Shaping a minibinder against a Rickettsiaceae endonuclease

The target is an endonuclease from Rickettsiaceae, or possibly one domain of it: MTFFVSCKFMKQPIVYIVTNKKNGILYTGVTSNLIKRVYQHKNDIIRGFSKKYNCKILVFYEIHETMNSVINREKQIKAGSRDKKIKLIEQTNINWDDLYNEIIL

The starting binder has 68 residues: SKKELKKELEKNYDHFNKFLNKASDIEDALVEQGLAESEGGKEILAALKSHLDAMMKVIESLEKAIAQ

Computed backbone of the complex, before any changes:
């Protein structure tokens, strides 16, 4: 491929959380394309353990300016307690709404 | 009591979520190194899946007990 594709793959470093139900399993991930990544979760196109446990509902995301910043944030979120993750979600999404519909607009 | 079972359920969810993240990190490392489809890589991933399934069984049993 001769096209310059770095902008396509470096849209935005984003840390996100998907779940299977309110107060259920919490899977934390990082992506440069949130819409594509959540679509992959929802349609079982994604590889990995989160597919097995039906983590398809986007309940949290946070946009970062650099990959280093988002990786550090991901580590911080993953290291935190479940209660801290739930509080983080509920600060902006008290009802655990699926945020996918708002990011695809 | 149901209150005690709910506390154990939350602890078990916390342990499951943390292990799920670790298992996913291991998988990502295997994929990055081209080892995920190797015999050893498949064995590692199968063991991680088996452990996660066992943890989920405990969670499901606690949810059932609380629902009674």
């Amino acid at each position: 491929m001769t096209f310059f594709v770095s902008c396509k793959f470096m849209k935005q470093p984003i840390v996100y959380i998907v779940t299977n139900k309110k107060n259920g399993i919490l899977y934390t991930g990082v992506t440069s394309n949130l819409i594509k990544r959540v679509y992959q979760h929802k349609n079982d196109i994604i590889r990995g353990f989160s597919k097995k446990y039906n983590c398809k509902i986007l309940v949290f995301y946070e946009i970062h300016e650099t990959m280093n910043s988002v990786i550090n944030r991901e580590k911080q979120i993953k290291a935190g307690s479940r209660d801290k993750k739930i509080k983080l979600i509920e600060q902006t999404n008290i009802n655990w709404d699926d945020l996918y519909n708002e990011i695809i607009l | 009591s149901k209150k005690e079972l709910k506390k154990e359920l939350e602890k078990n969810y916390d342990h499951f979520n943390k292990f799920l993240n670790k298992a996913s990190d291991i998988e990502d490392a295997l994929v990055e190194q081209g080892l995920a489809e190797s015999e050893g890589g498949k064995e590692i991933l199968a063991a991680l899946k088996s452990h996660l399934d066992a943890m989920m069984k405990v969670i499901e049993s606690l949810e059932k007990a609380i629902a009674q």

The site on the target includes a loop carrying Gly24, Ile25 and Leu26, the strand residue Tyr27, and a second loop that leads through Arg47 and Gly48 into a helix bearing Phe49, Lys52 and Tyr53. Lys21, Lys78 and Arg82 add positive charge. The binder meets this surface with its first and second helices.

All structures and effects on binding described here are computed predictions, not measurements. Each candidate is built from the best design so far, called the reference, and compared with it.

What does glutamate in place of Asn21, on the binder's first helix, do to the starting design? Predicted binding is essentially unchanged, and the change is not kept. Both side chains rest against the target's Lys78. A carboxylate could in principle pair with that lysine, but no salt bridge appears.

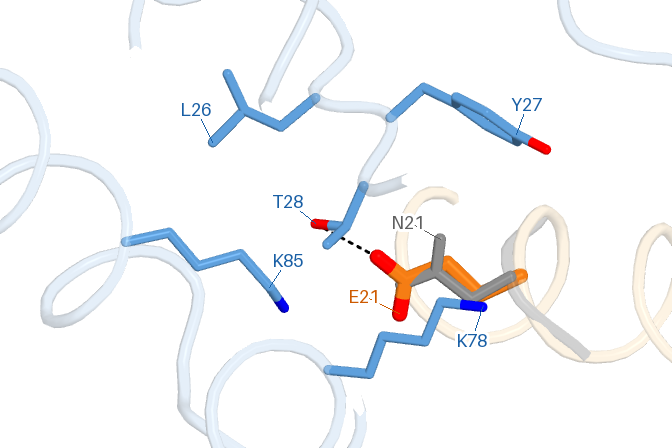
Glutamate (orange) in place of binder Asn21 (gray), with target residues including Tyr27, Lys78 and Lys85 in blue. Dashes in these pictures mark polar contacts in a single prediction; a bond that most other predictions lack is treated as absent in the text.

How does the first helix take phenylalanine in place of Tyr13 together with leucine in place of Asp25? This candidate ranks far lower and is dropped. In the reference, Tyr13 lies against the target's Gly24, Ile25 and Arg82, while Asp25 forms a salt bridge with target Lys78. The changes remove a hydroxyl and a charge, but the resulting binder cannot be placed reliably on the target, and neither change can be blamed alone.

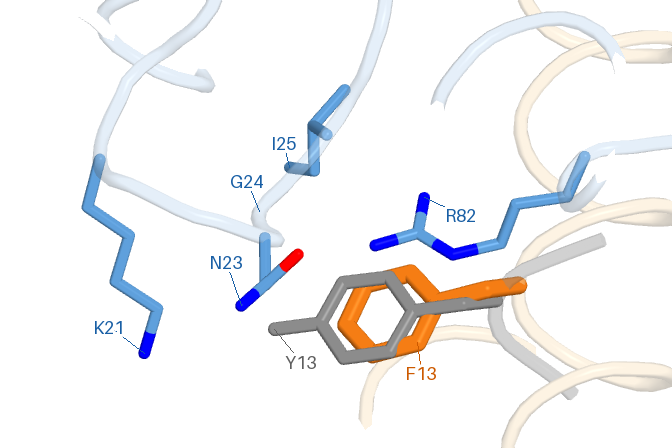
Phenylalanine in place of binder Tyr13, with target Gly24, Ile25 and Arg82.

What follows from aspartate in place of Asn17, also on the first helix? The change is expected to enhance affinity greatly, and this candidate becomes the reference. Like asparagine, aspartate touches the target's Ile25 and Leu26 and hydrogen-bonds to the Leu26 backbone, but it also forms a salt bridge with target Arg82. The likely advantage is a complementary charge gained with almost no alteration in shape.

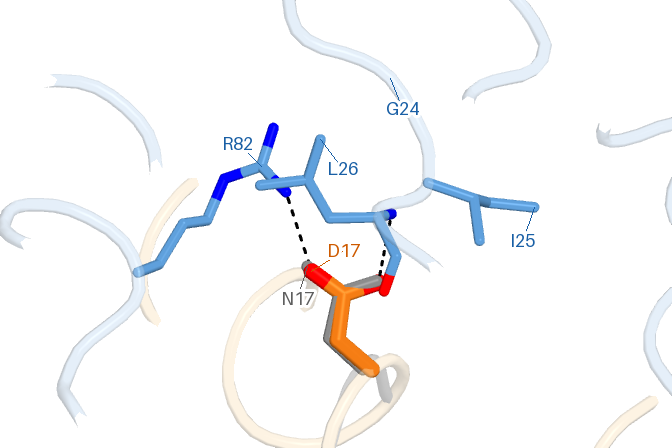
Aspartate in place of binder Asn17, with target Ile25, Leu26 and Arg82.

One turn earlier on that helix, how does tyrosine in place of Asp14 fare? It ranks about level with the reference, which stays. Aspartate touches the target's Arg82 and hydrogen-bonds to its backbone; tyrosine keeps the contact without the bond. Either that bond contributes little or the ring makes up for it.

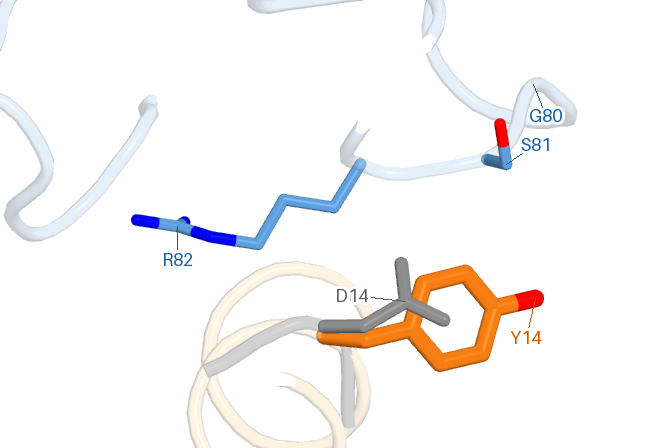
Tyrosine in place of binder Asp14, with target Gly80, Ser81 and Arg82.

Farther along the first helix, what is the effect of aspartate in place of Ser24? Predicted binding is improved, and Asp24 joins Asp17 in the reference. Serine only grazes the target's Tyr27 and Phe49. Aspartate hydrogen-bonds to Tyr27 and to the Phe49 backbone, and it meets Gly48. Elsewhere, binder Leu20 reaches target Ser50 and binder Glu27 and Val31 reach target Arg47, though binder Asp25 loses its salt bridge to Lys78. The new hydrogen bonds plausibly secure a loosely held stretch of helix.

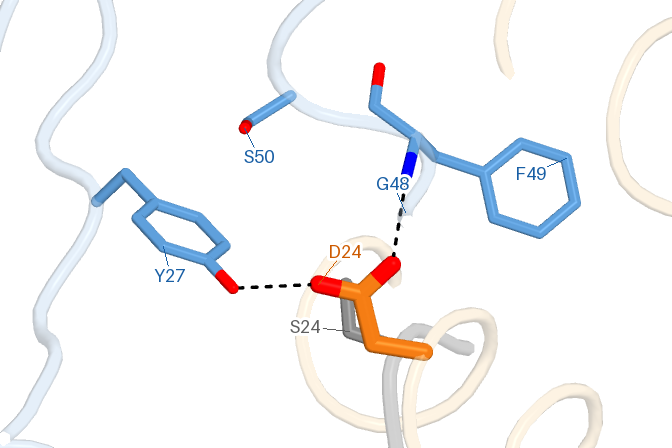
Aspartate in place of binder Ser24, with target Tyr27, Gly48, Phe49 and Ser50.

With both new aspartates present, what does glutamate in place of Asn21 do for the binder? Once again, expected affinity hardly moves, and asparagine stays. Either residue simply leans on the target's Lys78, so the altered surroundings bring out no benefit from a charge here.

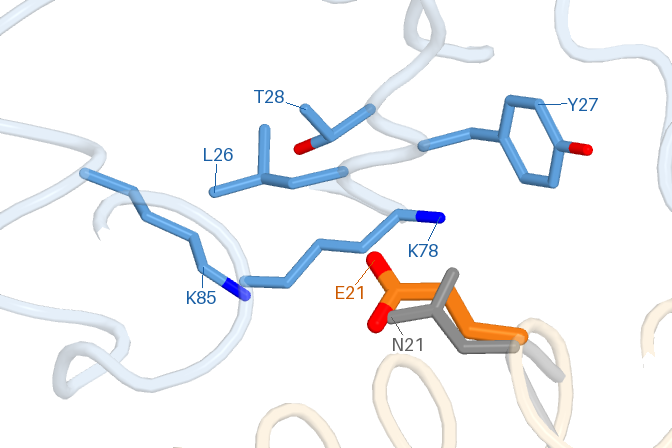
Glutamate in place of binder Asn21, with target Tyr27, Thr28, Lys78 and Lys85.

How does the binder respond to methionine in place of Asp24? Predicted binding is sharply reduced, so aspartate is retained. Methionine touches the target's Tyr27 and Phe49 but makes neither of aspartate's hydrogen bonds. Contact with target Gly48 goes, as does that between binder Leu20 and target Ser50. Even beside aromatic rings, nonpolar contact seems a poor substitute for polar anchoring.

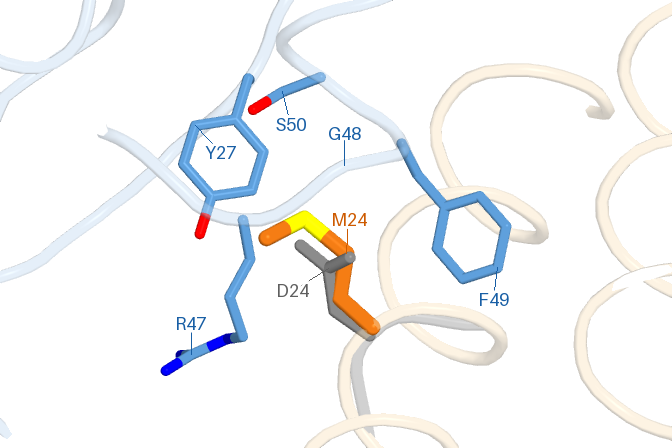
Methionine in place of binder Asp24, with target Tyr27, Gly48 and Phe49.

What about tyrosine in place of Glu10, early in the first helix? The ranking is about the same, and the reference stands. Glutamate forms a salt bridge with the target's Arg82 but also sits near its negatively charged Asp83. Tyrosine lies against both and hydrogen-bonds to Asp83. Giving up an attraction while shedding a repulsion and adding a bond may be an even trade.

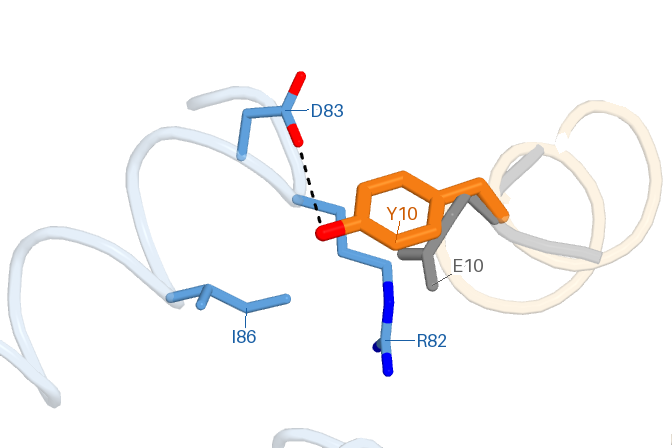
Tyrosine in place of binder Glu10, with target Arg82, Asp83 and Ile86.

Where does a binder with threonine in place of Tyr13 rank? It ranks lower and is set aside. Threonine still touches the target's Ile25 and Arg82 but no longer reaches Gly24. Although binder Met56 picks up target Tyr53, the short side chain probably covers the loop less well than the aromatic ring does.

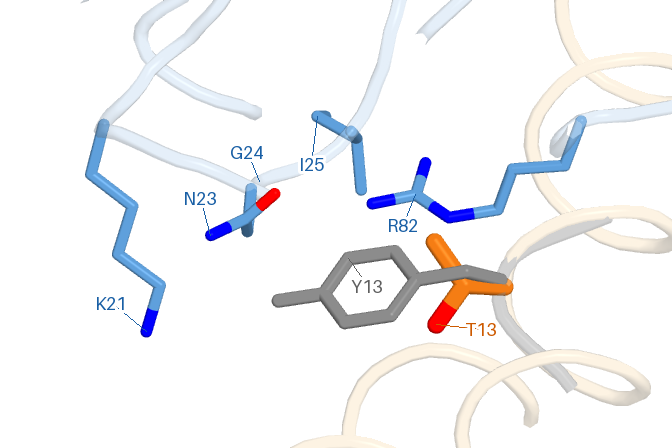
Threonine in place of binder Tyr13, with target Gly24, Ile25 and Arg82.

What comes of alanine in place of Asp24 in the binder? This change is expected to reduce affinity greatly and is not adopted. Alanine keeps only a contact with the target's Tyr27, with no hydrogen bonds, and binder Leu20 again loses target Ser50. Since small and large nonpolar residues both fare badly, missing polar bonds are a likelier cause than crowding.

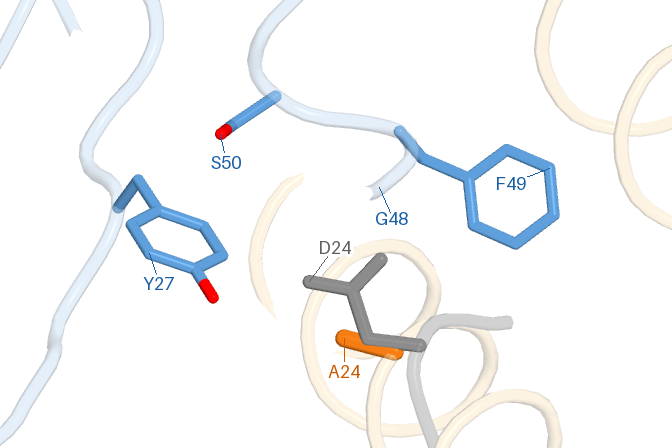
Alanine in place of binder Asp24, with target Tyr27, Gly48, Phe49 and Ser50.

Next door on the same helix, what does tryptophan in place of Ala23 bring? The candidate ranks far lower, and alanine remains. Both residues touch the target's Phe49, so the much larger ring finds no new partner. Meanwhile binder Leu20 loses target Ser50 and binder Met56 gains target Tyr53, which suggests that the bulk shifts how the helices sit.

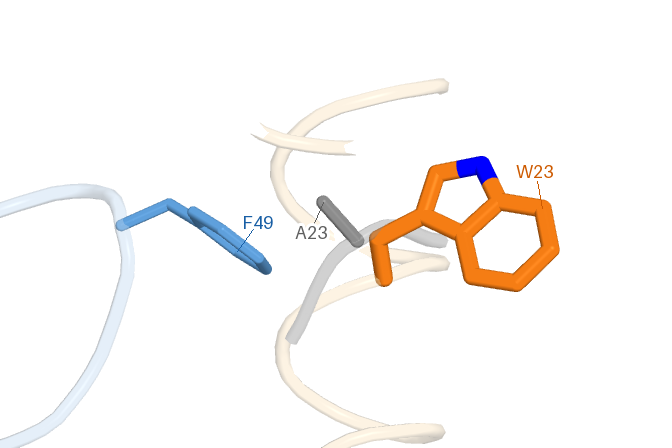
Tryptophan in place of binder Ala23, with target Phe49.

On the binder's second helix, what happens with glycine in place of Met56? Predicted binding is reduced, and methionine is kept. In the reference it rests on the target's Ile25, whereas glycine makes no lasting contact. Lost hydrophobic packing may be responsible, as may glycine's tendency to loosen a helix.

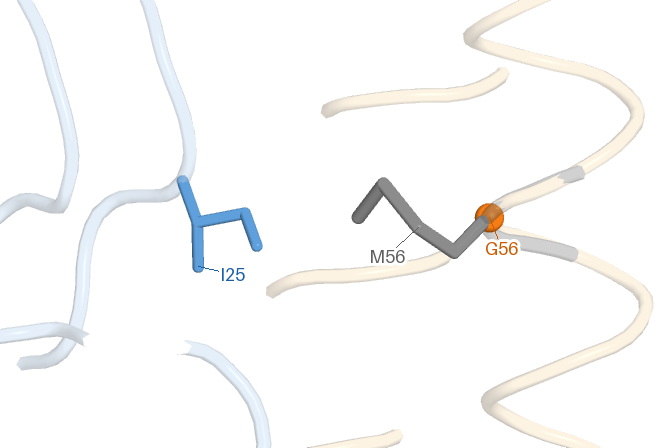
Glycine in place of binder Met56, with target Ile25.

Back on the first helix, how does glutamine in place of Asn21 compare? It ranks about the same and is not carried forward. The longer amide keeps the contact with the target's Lys78 and adds a hydrogen bond to it. A bond to a flexible lysine may be worth little when water can serve equally well.

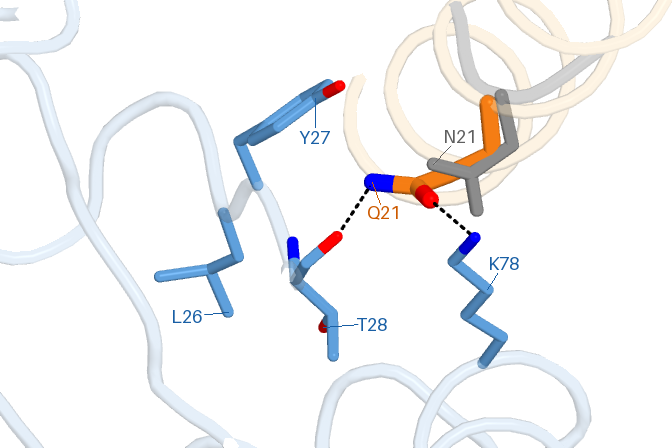
Glutamine in place of binder Asn21, with target Leu26, Tyr27, Thr28 and Lys78.

What does aspartate in place of Tyr13 mean for the binder? Expected affinity falls steeply, so tyrosine stays. Aspartate touches the target's Arg82 without forming a salt bridge and gives up Gly24 and Ile25. Binder Leu20 and Asn21 find new contacts, but binder Glu10 and Glu63 lose their salt bridges to target Arg82 and Lys21, and a backbone hydrogen bond between binder Asp53 and target Tyr53 disappears. Such scattered effects suggest that Tyr13 helps position the whole binder.

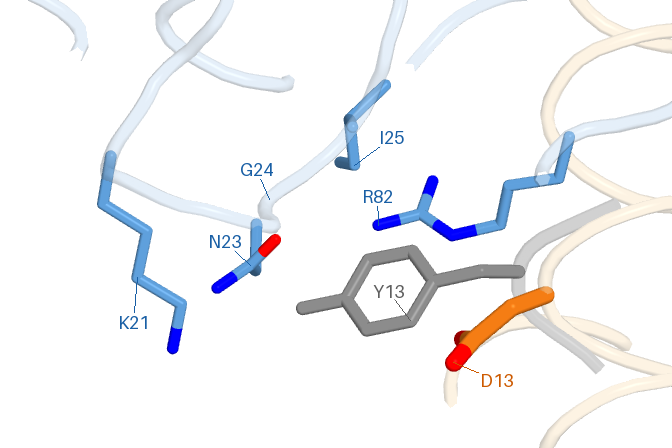
Aspartate in place of binder Tyr13, with target Lys21, Gly24, Ile25 and Arg82.

What results from methionine in place of Leu20 on the first helix, together with serine in place of Lys49 on the second? The candidate ranks higher, and both changes enter the reference. Methionine keeps leucine's contacts with the target's Tyr27, Phe49 and Ser50 and extends to Tyr53. The binder's lysine lies against target Phe49 and Lys52, whereas serine hydrogen-bonds to Lys52.

Binder Asp53 also gains a salt bridge to that target lysine, binder Glu27 bonds to the backbone of target Gly48, and binder Met56 meets target Tyr53. Fuller packing among the aromatic rings and removal of a positive charge beside Lys52 are both plausible causes, but their shares cannot be separated.

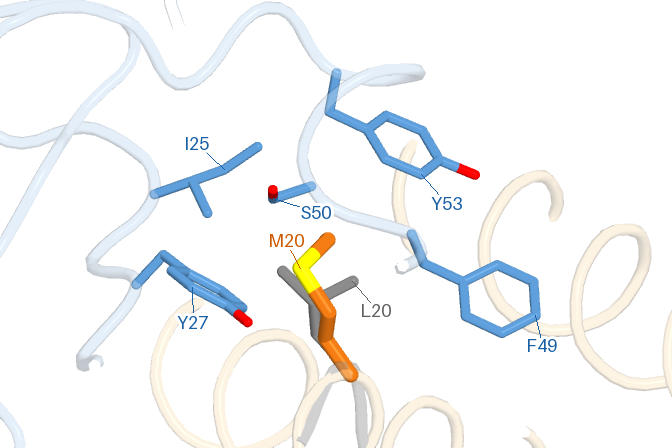
Methionine in place of binder Leu20, with target Tyr27, Phe49, Ser50 and Tyr53.

How does the binder fare with alanine in place of Lys64, late in the second helix? Predicted binding is about unchanged, and the reference keeps its lysine. Neither residue has a persistent contact with the target, which fits a position outside the interface.

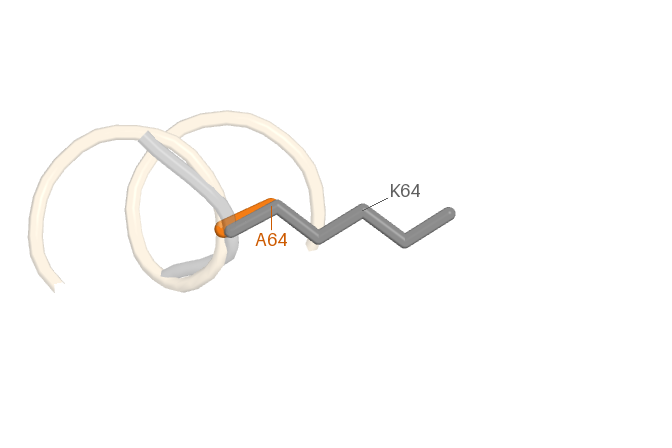
Alanine in place of binder Lys64, with no target residue near enough to be drawn.

What is the effect of asparagine in place of Asp17 in this binder? The reversal is expected to reduce affinity, and aspartate is retained. Asparagine keeps the hydrogen bond to the target's Leu26 backbone but loses the Arg82 salt bridge and the Ile25 contact. Binder Asp24 also loses its bond to target Tyr27. Comparisons in both directions now support a negative charge at binder position 17.

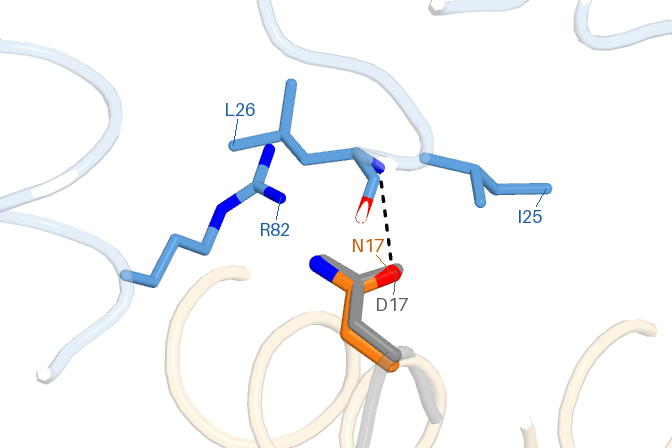
Asparagine in place of binder Asp17, with target Ile25, Leu26 and Arg82.

How do asparagine in place of Asp24 and glutamate in place of Asp25 work together in the binder? The pair ranks about level with the reference and is not kept. Asparagine preserves the hydrogen bond to the target's Phe49 backbone, while the bond to target Tyr27 is lost, as is that ring's contact with binder Met20. Neither acid at binder position 25 engages the target steadily. The backbone bond may therefore matter more than the charge at position 24, though asparagine is not tested alone.

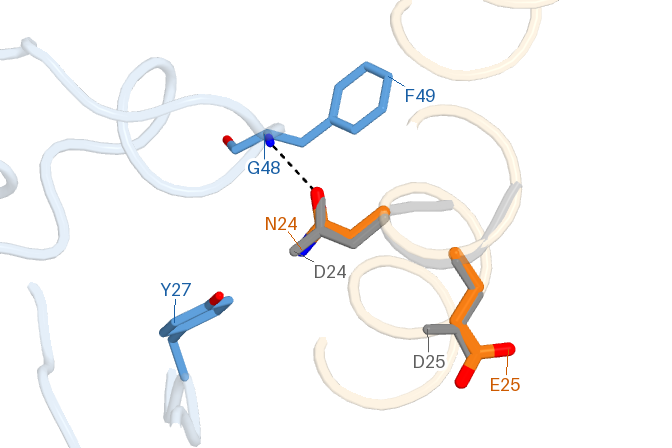
Asparagine and glutamate in place of binder Asp24 and Asp25, with target Tyr27, Gly48 and Phe49.

What happens when the binder has leucine in place of Ala23 and isoleucine in place of Met56? Predicted binding is greatly reduced, and neither change is kept. Leucine still touches the target's Phe49, and isoleucine its Ile25 and Tyr53. However, binder Met20 loses target Tyr53, and binder Lys18 loses a bond to the backbone of target Gly80 while moving away from the like-charged Lys85. Crowding at position 23 would agree with the tryptophan result, but the branched isoleucine could also contribute.

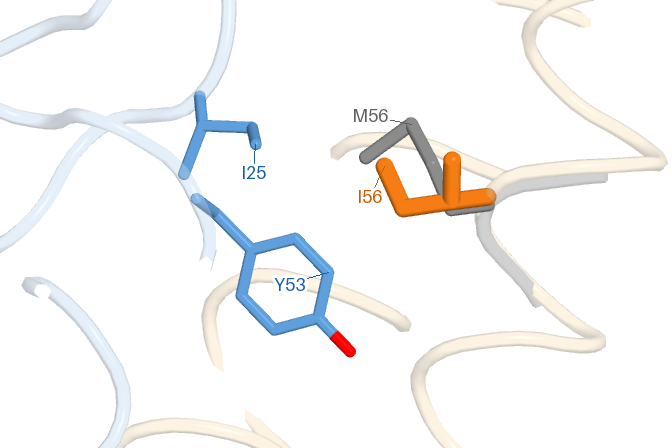
Isoleucine in place of binder Met56, with target Ile25 and Tyr53.

The best design carries aspartate in place of Asn17, methionine in place of Leu20, aspartate in place of Ser24 and serine in place of Lys49. It ranks far higher than the start, and its interface is predicted with confidence.

Its sequence is: SKKELKKELEKNYDHFDKFMNKADDIEDALVEQGLAESEGGKEILAALSSHLDAMMKVIESLEKAIAQ

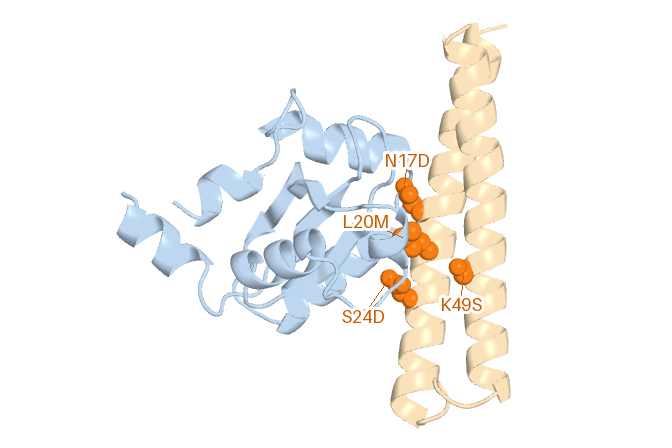
The whole final complex, with the target pale blue, the binder pale orange and the side chains that differ from the start as orange spheres.

Against this target, the predictions favor a binder with well-placed polar anchors on its first helix. Position 17 does best with aspartate, which joins the target's Leu26 backbone and Arg82. Position 24 favors a short side chain that hydrogen-bonds to the target's Phe49 backbone, meaning aspartate or perhaps asparagine. Around these anchors, the favored binder lays Tyr13 over target Gly24 and Ile25, keeps Met56 against target Ile25 and Tyr53, and offers a small Ala23 to target Phe49. Binder Met20 among the target's aromatic rings and Ser49 beside its Lys52 are supported as a pair.

The predictions argue against nonpolar residues at binder position 24, bulk at 23, short side chains at 13 and glycine at 56, while the changes tried at 10, 14, 21 and 64 make little difference. Although the site is rich in lysine and arginine, added negative charge appears to help only where the side chain fits and makes a specific bond.